User: What is the target, and where is the site?

Advisor: It is a plasmid stabilization protein from unclassified Elusimicrobiota, or possibly one domain of it. The site spans its N-terminal strand, a helix and the loop after that helix.

User: Here are the sequences, each numbered sequentially, without an antibody numbering scheme.

Target: MIRVVFLRRFDRSMARLPAGERAQALQALERLLSHFNGGPRPIGLGLRKLRGAFWEIRLSLANRIVFLLERDVATFVLVGDHDEIRRLLRR

Starting nanobody: QVQLVESGGGLVQAGGSLRLSCAASGFTSGIFATYWYRQAPGKEREWVAAIYPRFGATRYADSVKGRFTISRDNAKNTVYLQMNSLKPEDTAVYYCNVQVLIRGSPSLNYWGQGTQVTVSA

Here is the predicted structure of the unmutated complex.
């Protein structure tokens, strides 16, 4: 069973999205969480490991959801573009 | 005190229907998701369905899609699993699980005791 944390940065980045993109992000989240809890592997979600414990799923050509996956905890960090993710990962 | 009580299980013939309930008490707010899982004898517990009230969304395992519907009555703080066109393969103990968000900490999951569903040929 996956446990979740939503950081304030994640909530703020979600709120900045246009309504249509925010709906897509929420659908991507449910597909990801269902997969982690025993549902089918999501097709087309673009689930990919990044540097360290960071992972991403793809929302669109421009935007991704980035989270940390450590043991049974997924910590959702931000919804952002390539540049925002590069800045996050430089730390 | 947090409590989850499943009900609505029973014996039913193939093709029949049952409605399971998961009544939650002691939860103030912050329910992120409610899940249904099932476990047949000698098998691993498997995910069946999810409802995410904040997102207004539902998800289903492929094996039950189109036959089962998860829904929520906020006034009664109760989640339902409507099971139609039941098959012998649906025979299992059905468990609800409530996932609650905690500020600054990983979420918590609470399990019910389970309710038996038996589908005869």
């Amino acid at each position: 069973m996956i446990r979740v944390v939503f950081l304030r940065r994640f909530d703020r980045s979600m709120a900045r999205l246009p309504a249509g993109e925010r709906a897509q992000a929420l659908q991507a989240l449910e597909r990801l969480l269902s997969h982690f809890n025993g549902g089918p592997r999501p097709i087309g979600l673009g689930l990919r490991k990044l540097r360290g414990a960071f992972w991403e799923i793809r929302l669109s050509l421009a935007n991704r959801i980035v989270f940390l996956l450590e043991r049974d905890v997924a910590t959702f960090v931000l919804v952002g573009d390539h540049d925002e993710i590069r800045r996050l990962l430089r730390r | 005190q947090v409590q989850l009580v499943e009900s609505g299980g029973g014996l039913v013939q193939a093709g029949g229907s049952l409605r399971l309930s998961c009544a939650a008490s002691g939860f103030t707010s912050g329910i992120f998701a409610t899940y249904w899982y099932r476990q047949a004898p000698g098998k691993e517990r498997e995910w069946v369905a999810a409802i995410y009230p904040r997102f207004g969304a539902t998800r289903y395992a492929d094996s039950v899609k189109g036959r089962f519907t998860i829904s929520r009555d906020n006034a009664k703080n109760t989640v339902y699993l409507q099971m139609n066109s039941l098959k012998p393969e649906d025979t299992a103990v059905y468990y609800c699980n409530v996932q609650v968000l905690i500020r600054g900490s990983p979420s918590l999951n609470y399990w019910g005791q389970g309710t038996q569903v038996t589908v005869s040929a």

How do they fit together?

Advisor: All structures and outcomes here are computed estimates, not measurements. The binder's CDR3 runs along target residues M1 to F6, CDR2 covers the helix from L26 to S34, and CDR1 reaches between them. The binder's framework meets target M1 and the stretch around N37 to P40. Each variant is compared with the incumbent, the best design so far.

User: What happens with Y to S at position 52 and F to R at position 55, in CDR2?

Advisor: Predicted affinity is far lower. Binder Y52 lies against target E30 and L33 and hydrogen-bonds to S34, while binder F55 covers L26 and L29. The variant cannot be placed reliably, so the loss of aromatic packing is only a plausible cause.

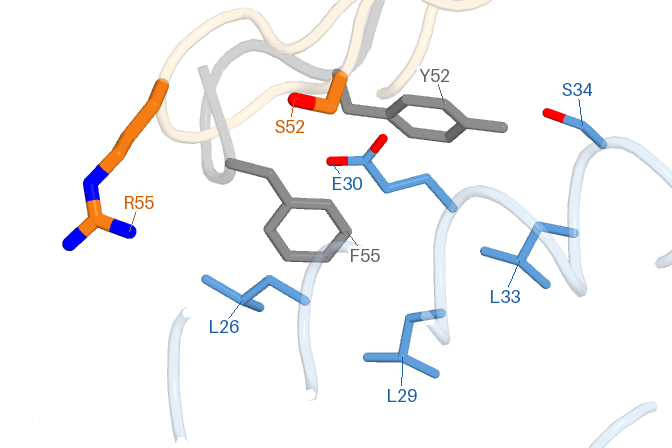
Y to S at 52 and F to R at 55, overlaid on the incumbent's pose, with old side chains gray, new ones orange and target L26, L29, E30, L33 and S34 blue. Throughout, dashed lines are the polar contacts of just the one model drawn; the text follows the consensus of the predictions, so the two can differ.

User: And S to L at position 105, in CDR3?

Advisor: This gives lower predicted affinity. Both side chains only graze target V4 and V5. Binder F32 loses contact with V4, so the effect may be indirect.

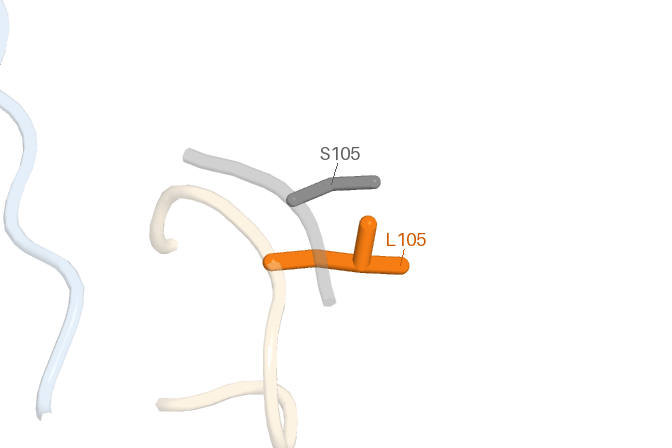
S to L at binder position 105.

User: What about Y to H at position 52 with P to L at position 106?

Advisor: Predicted affinity is much lower, and no reliable arrangement emerges. Binder P106 normally nestles against target R3, V5 and V73. The pair alters both helix and strand contacts, so either mutation could be responsible.

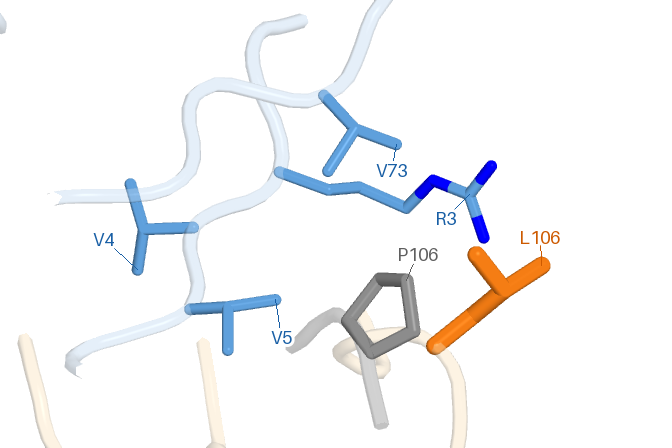
P to L at 106, overlaid on the incumbent's pose near target R3, V5 and V73.

User: S to G at position 105 with L to E at position 108?

Advisor: Predicted affinity is far higher, and this variant becomes the incumbent. Binder position 105 still only brushes target V4 and V5, and neither residue at 108 holds a steady contact. Binder S107 gains packing against V4, while binder W47 loses it against S34. CDR3 may settle better along the strand, but neither mutation can be credited alone.

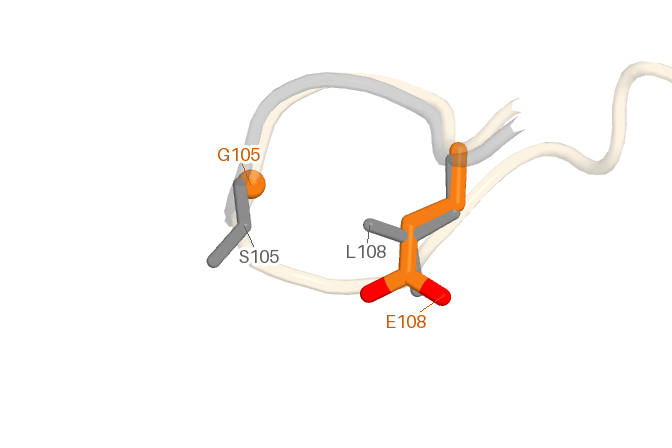
S to G at 105 and L to E at 108 in the binder.

User: How about F to Y at position 32, in CDR1, with S to D at position 107?

Advisor: The pair has far lower predicted affinity and no dependable placement. In the incumbent, F32 touches target F6 and L33, and S107 hydrogen-bonds to the backbone of target V4. A hydroxyl in the hydrophobic patch or a charge beside the strand could each be costly.

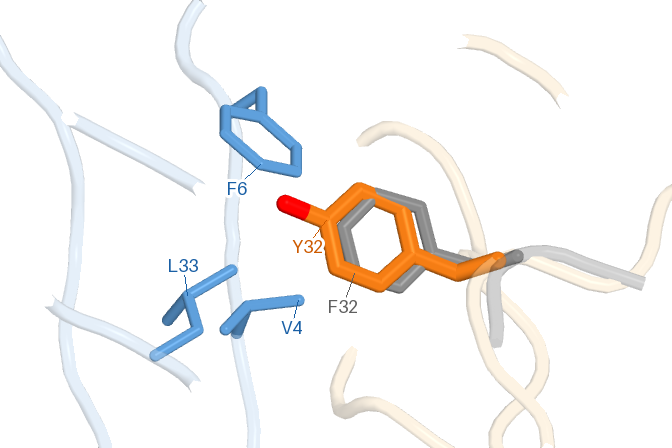
F to Y at 32, overlaid on the incumbent's pose near target V4, F6 and L33.

User: P to W at position 106 and N to R at position 109?

Advisor: Predicted affinity is far lower, and the binder docks differently. Its W106 meets target M1 instead of R3, V5 and V73, while position 109 trades M1 for a salt bridge with target E30. The larger side chains may not fit the original arrangement.

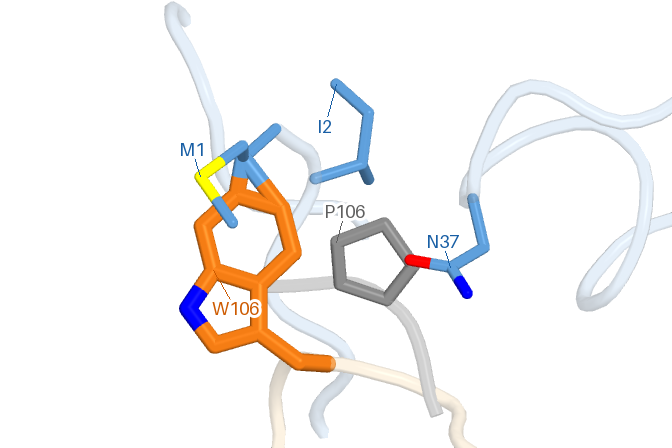
P to W at 106 near target M1, I2 and N37, with the old binder overlaid on the new pose.

User: What does F to L at position 32 do?

Advisor: Predicted affinity is higher, so L32 joins G105 and E108 in the incumbent. Leucine keeps the contact with target F6 but gives up L33, and binder R59 loses contact with S34. These losses do not explain the gain, though a smaller hydrophobic group may fit more comfortably.

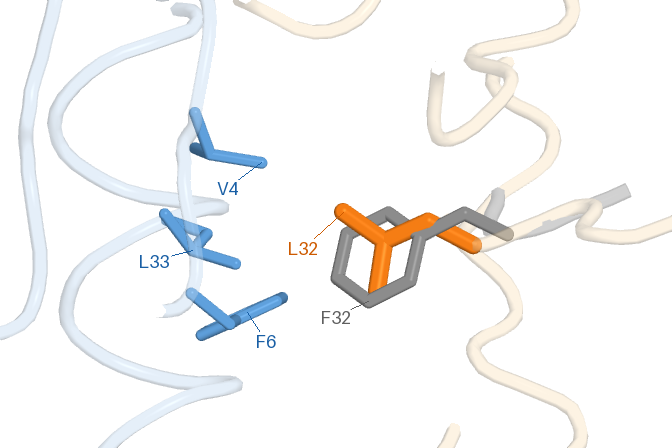
F to L at 32 beside target V4, F6 and L33.

User: Y to H at position 52 with P to V at position 106?

Advisor: Together they give much lower predicted affinity. Binder H52 keeps target E30 but loses L33 and the hydrogen bonds to S34. Binder V106 keeps V5 but loses R3 and V73. Either loss could matter.

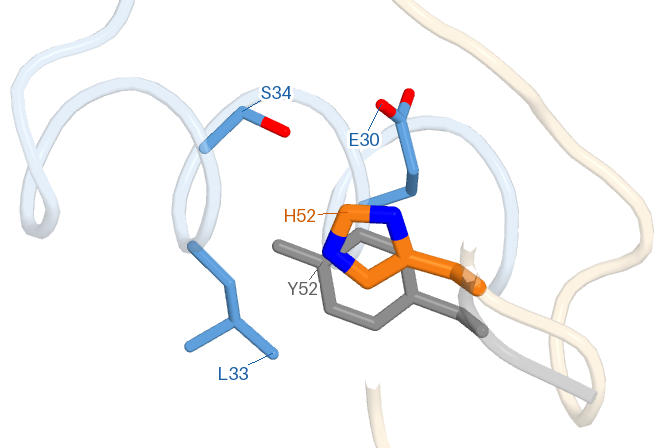
Y to H at 52 beside target E30, L33 and S34.

User: And A to K at position 57, in CDR2?

Advisor: Predicted affinity is about the same, so A57 stays. Lysine retains alanine's contact with target E30 and also reaches Q27, but forms no salt bridge. There seems to be room for a longer side chain.

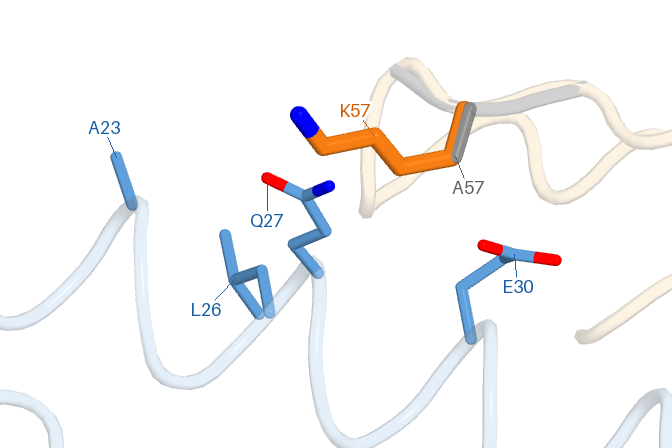
A to K at 57 near target L26, Q27 and E30.

User: N to D at position 109, in CDR3?

Advisor: The result is far lower predicted affinity. Both residues touch target M1, but binder L32 loses its contact with F6. The added charge may be poorly accommodated, though the local contacts do not show why.

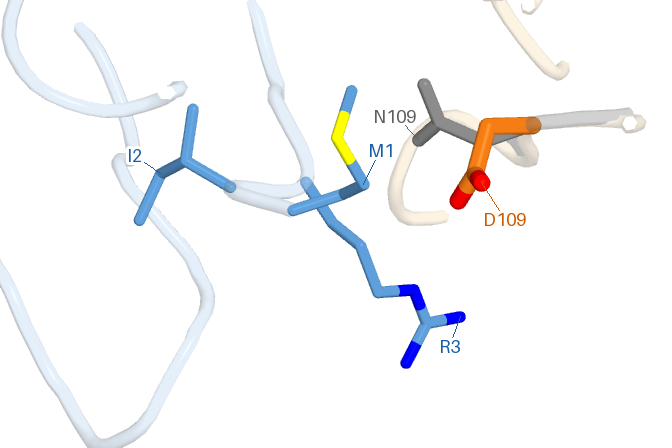
N to D at 109 near target M1, I2 and R3.

User: What about G to F at position 105?

Advisor: Predicted affinity is essentially unchanged, and G105 stays. Phenylalanine, like glycine, only skims target V4 and V5, while binder R103 comes near the similarly charged target R8. This suggests that the earlier gain does not require glycine's flexibility.

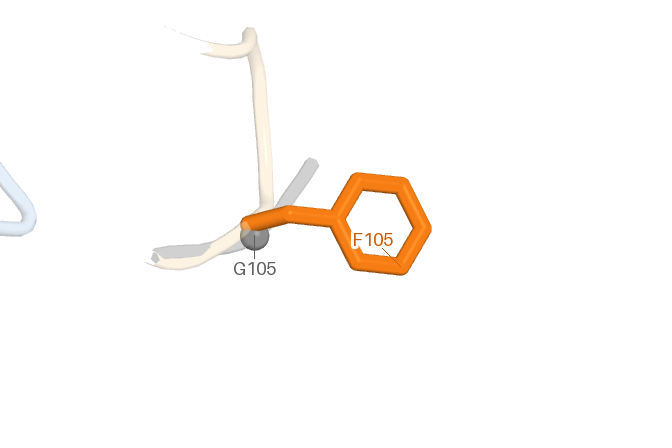
G to F at binder position 105.

User: L to I at position 32?

Advisor: Predicted affinity is much lower. Leucine rests against target F6, whereas isoleucine makes only glancing contact with V4, F6 and L33. The two are the same size, so branching next to the backbone probably spoils the fit.

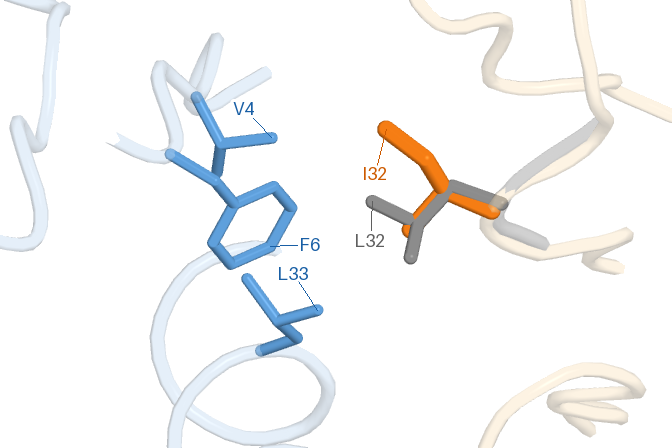
L to I at 32 beside target V4, F6 and L33.

User: L to P at position 101 with P to V at position 106?

Advisor: This CDR3 variant has far lower predicted affinity. Binder position 101 still touches target F6, but V106 loses V73, and binder R59 loses its salt bridge with E30. Moving a proline may reshape the loop, although the two effects cannot be separated.

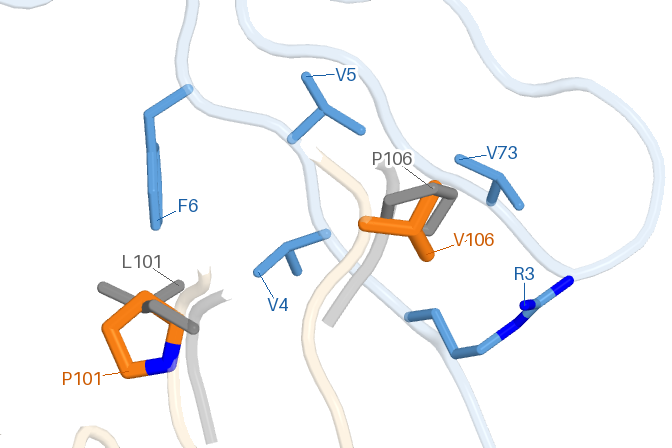
L to P at 101 and P to V at 106 near target R3, V5, F6 and V73.

User: How does A to S at position 57 fare?

Advisor: Predicted affinity is far lower. Serine replaces packing against target E30 with a hydrogen bond, while binder Y35, F55 and R59 lose packing against N37, L29 and E30, respectively. The new bond apparently comes at the expense of the wider fit.

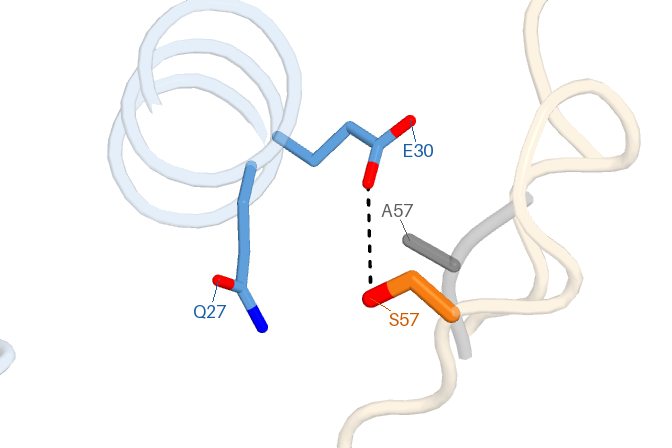
A to S at 57 beside target Q27 and E30.

User: And A to D at position 57?

Advisor: Here too, predicted affinity is far lower. Aspartate still touches target E30, but their negative charges probably repel. Binder Y52 gains a hydrogen bond to the E30 backbone, yet binder F55 loses packing against L29 and E30, and R59 against E30.

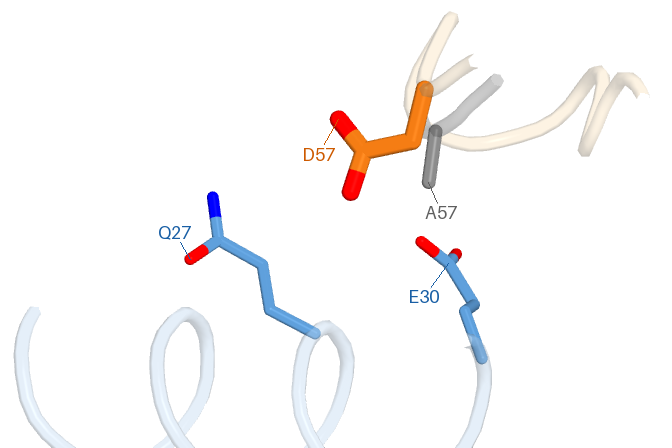
A to D at 57 beside target Q27 and E30.

User: F to I at position 55?

Advisor: It gives much lower predicted affinity. Isoleucine keeps target L26 and E30 but misses L29, and binder L32 loses F6. It may lack the ring's reach across the helix.

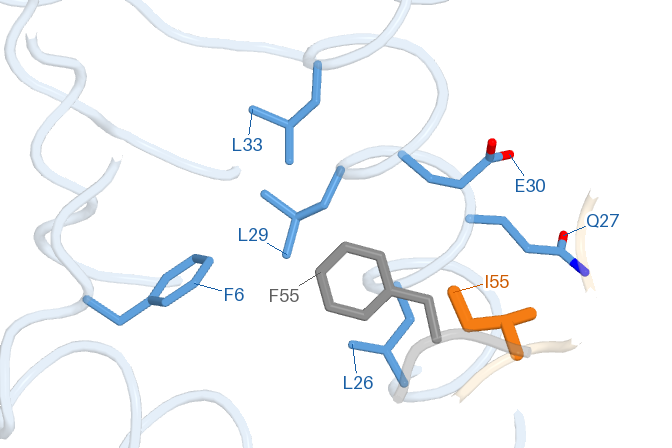
F to I at 55 near target F6, L26, L29 and E30.

User: Y to F at position 35, in CDR1, with F to K at position 55?

Advisor: Predicted affinity is about level, so the incumbent stands. Binder F35 still touches target N37 but loses that hydrogen bond and the M1 contact. K55 makes no lasting contact, and binder A57 and R59 let go of E30. However, binder R54 now meets L26 and forms a salt bridge with E30, whose backbone gains a hydrogen bond from Y52. This rearrangement may compensate for the missing ring.

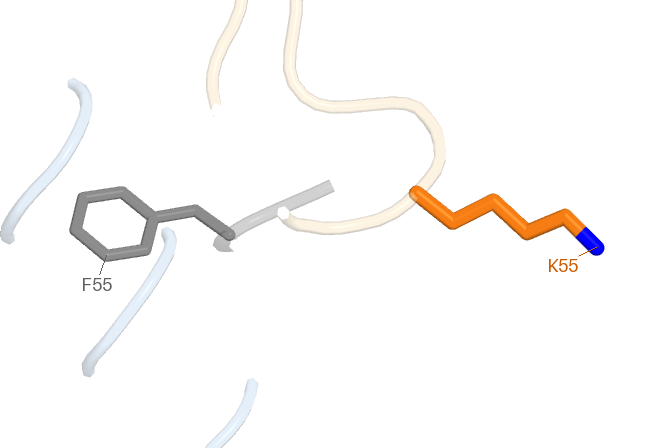
F to K at 55, with the old binder overlaid on the new pose.

User: Which design is best overall?

Advisor: It carries F to L at position 32, S to G at position 105 and L to E at position 108. Its predicted affinity is far higher than the starting design's, and its interface is modelled with confidence.

Sequence: QVQLVESGGGLVQAGGSLRLSCAASGFTSGILATYWYRQAPGKEREWVAAIYPRFGATRYADSVKGRFTISRDNAKNTVYLQMNSLKPEDTAVYYCNVQVLIRGGPSENYWGQGTQVTVSA

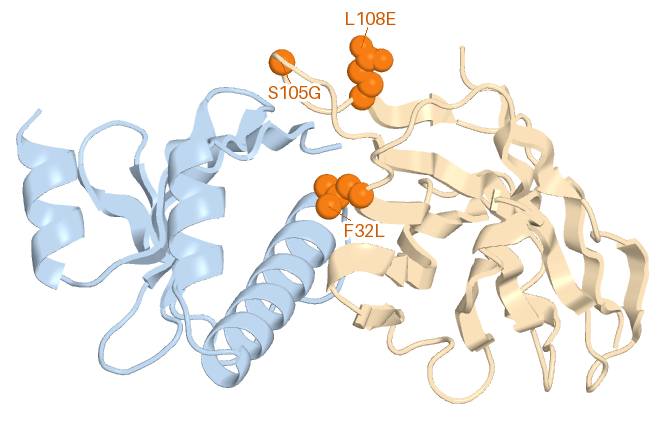
The whole complex, with the target pale blue, the binder pale orange and side chains that differ from the start as orange spheres.

User: What does this target want from a binder?

Advisor: Along the target's strand, the predictions favor leucine at binder position 32 against F6, and neutral N109 beside M1. They also favor keeping binder L101, P106 and the backbone-pairing S107, though these change only in paired mutations. G105 with E108 is favored despite little direct contact, and position 105 then tolerates phenylalanine.

On the helix, they favor an aromatic F55 over target L26 and L29 unless other contacts compensate, and alanine or lysine at binder position 57. The best model also keeps binder Y52 hydrogen-bonded to target S34, R59 paired with E30, Y35 and Y37 bonded to N37, and W47 against the following loop.

The predictions disfavor isoleucine at binder positions 32 and 55, serine or aspartate at 57, and aspartate at 109, as well as every tested pair that replaces Y52 or P106.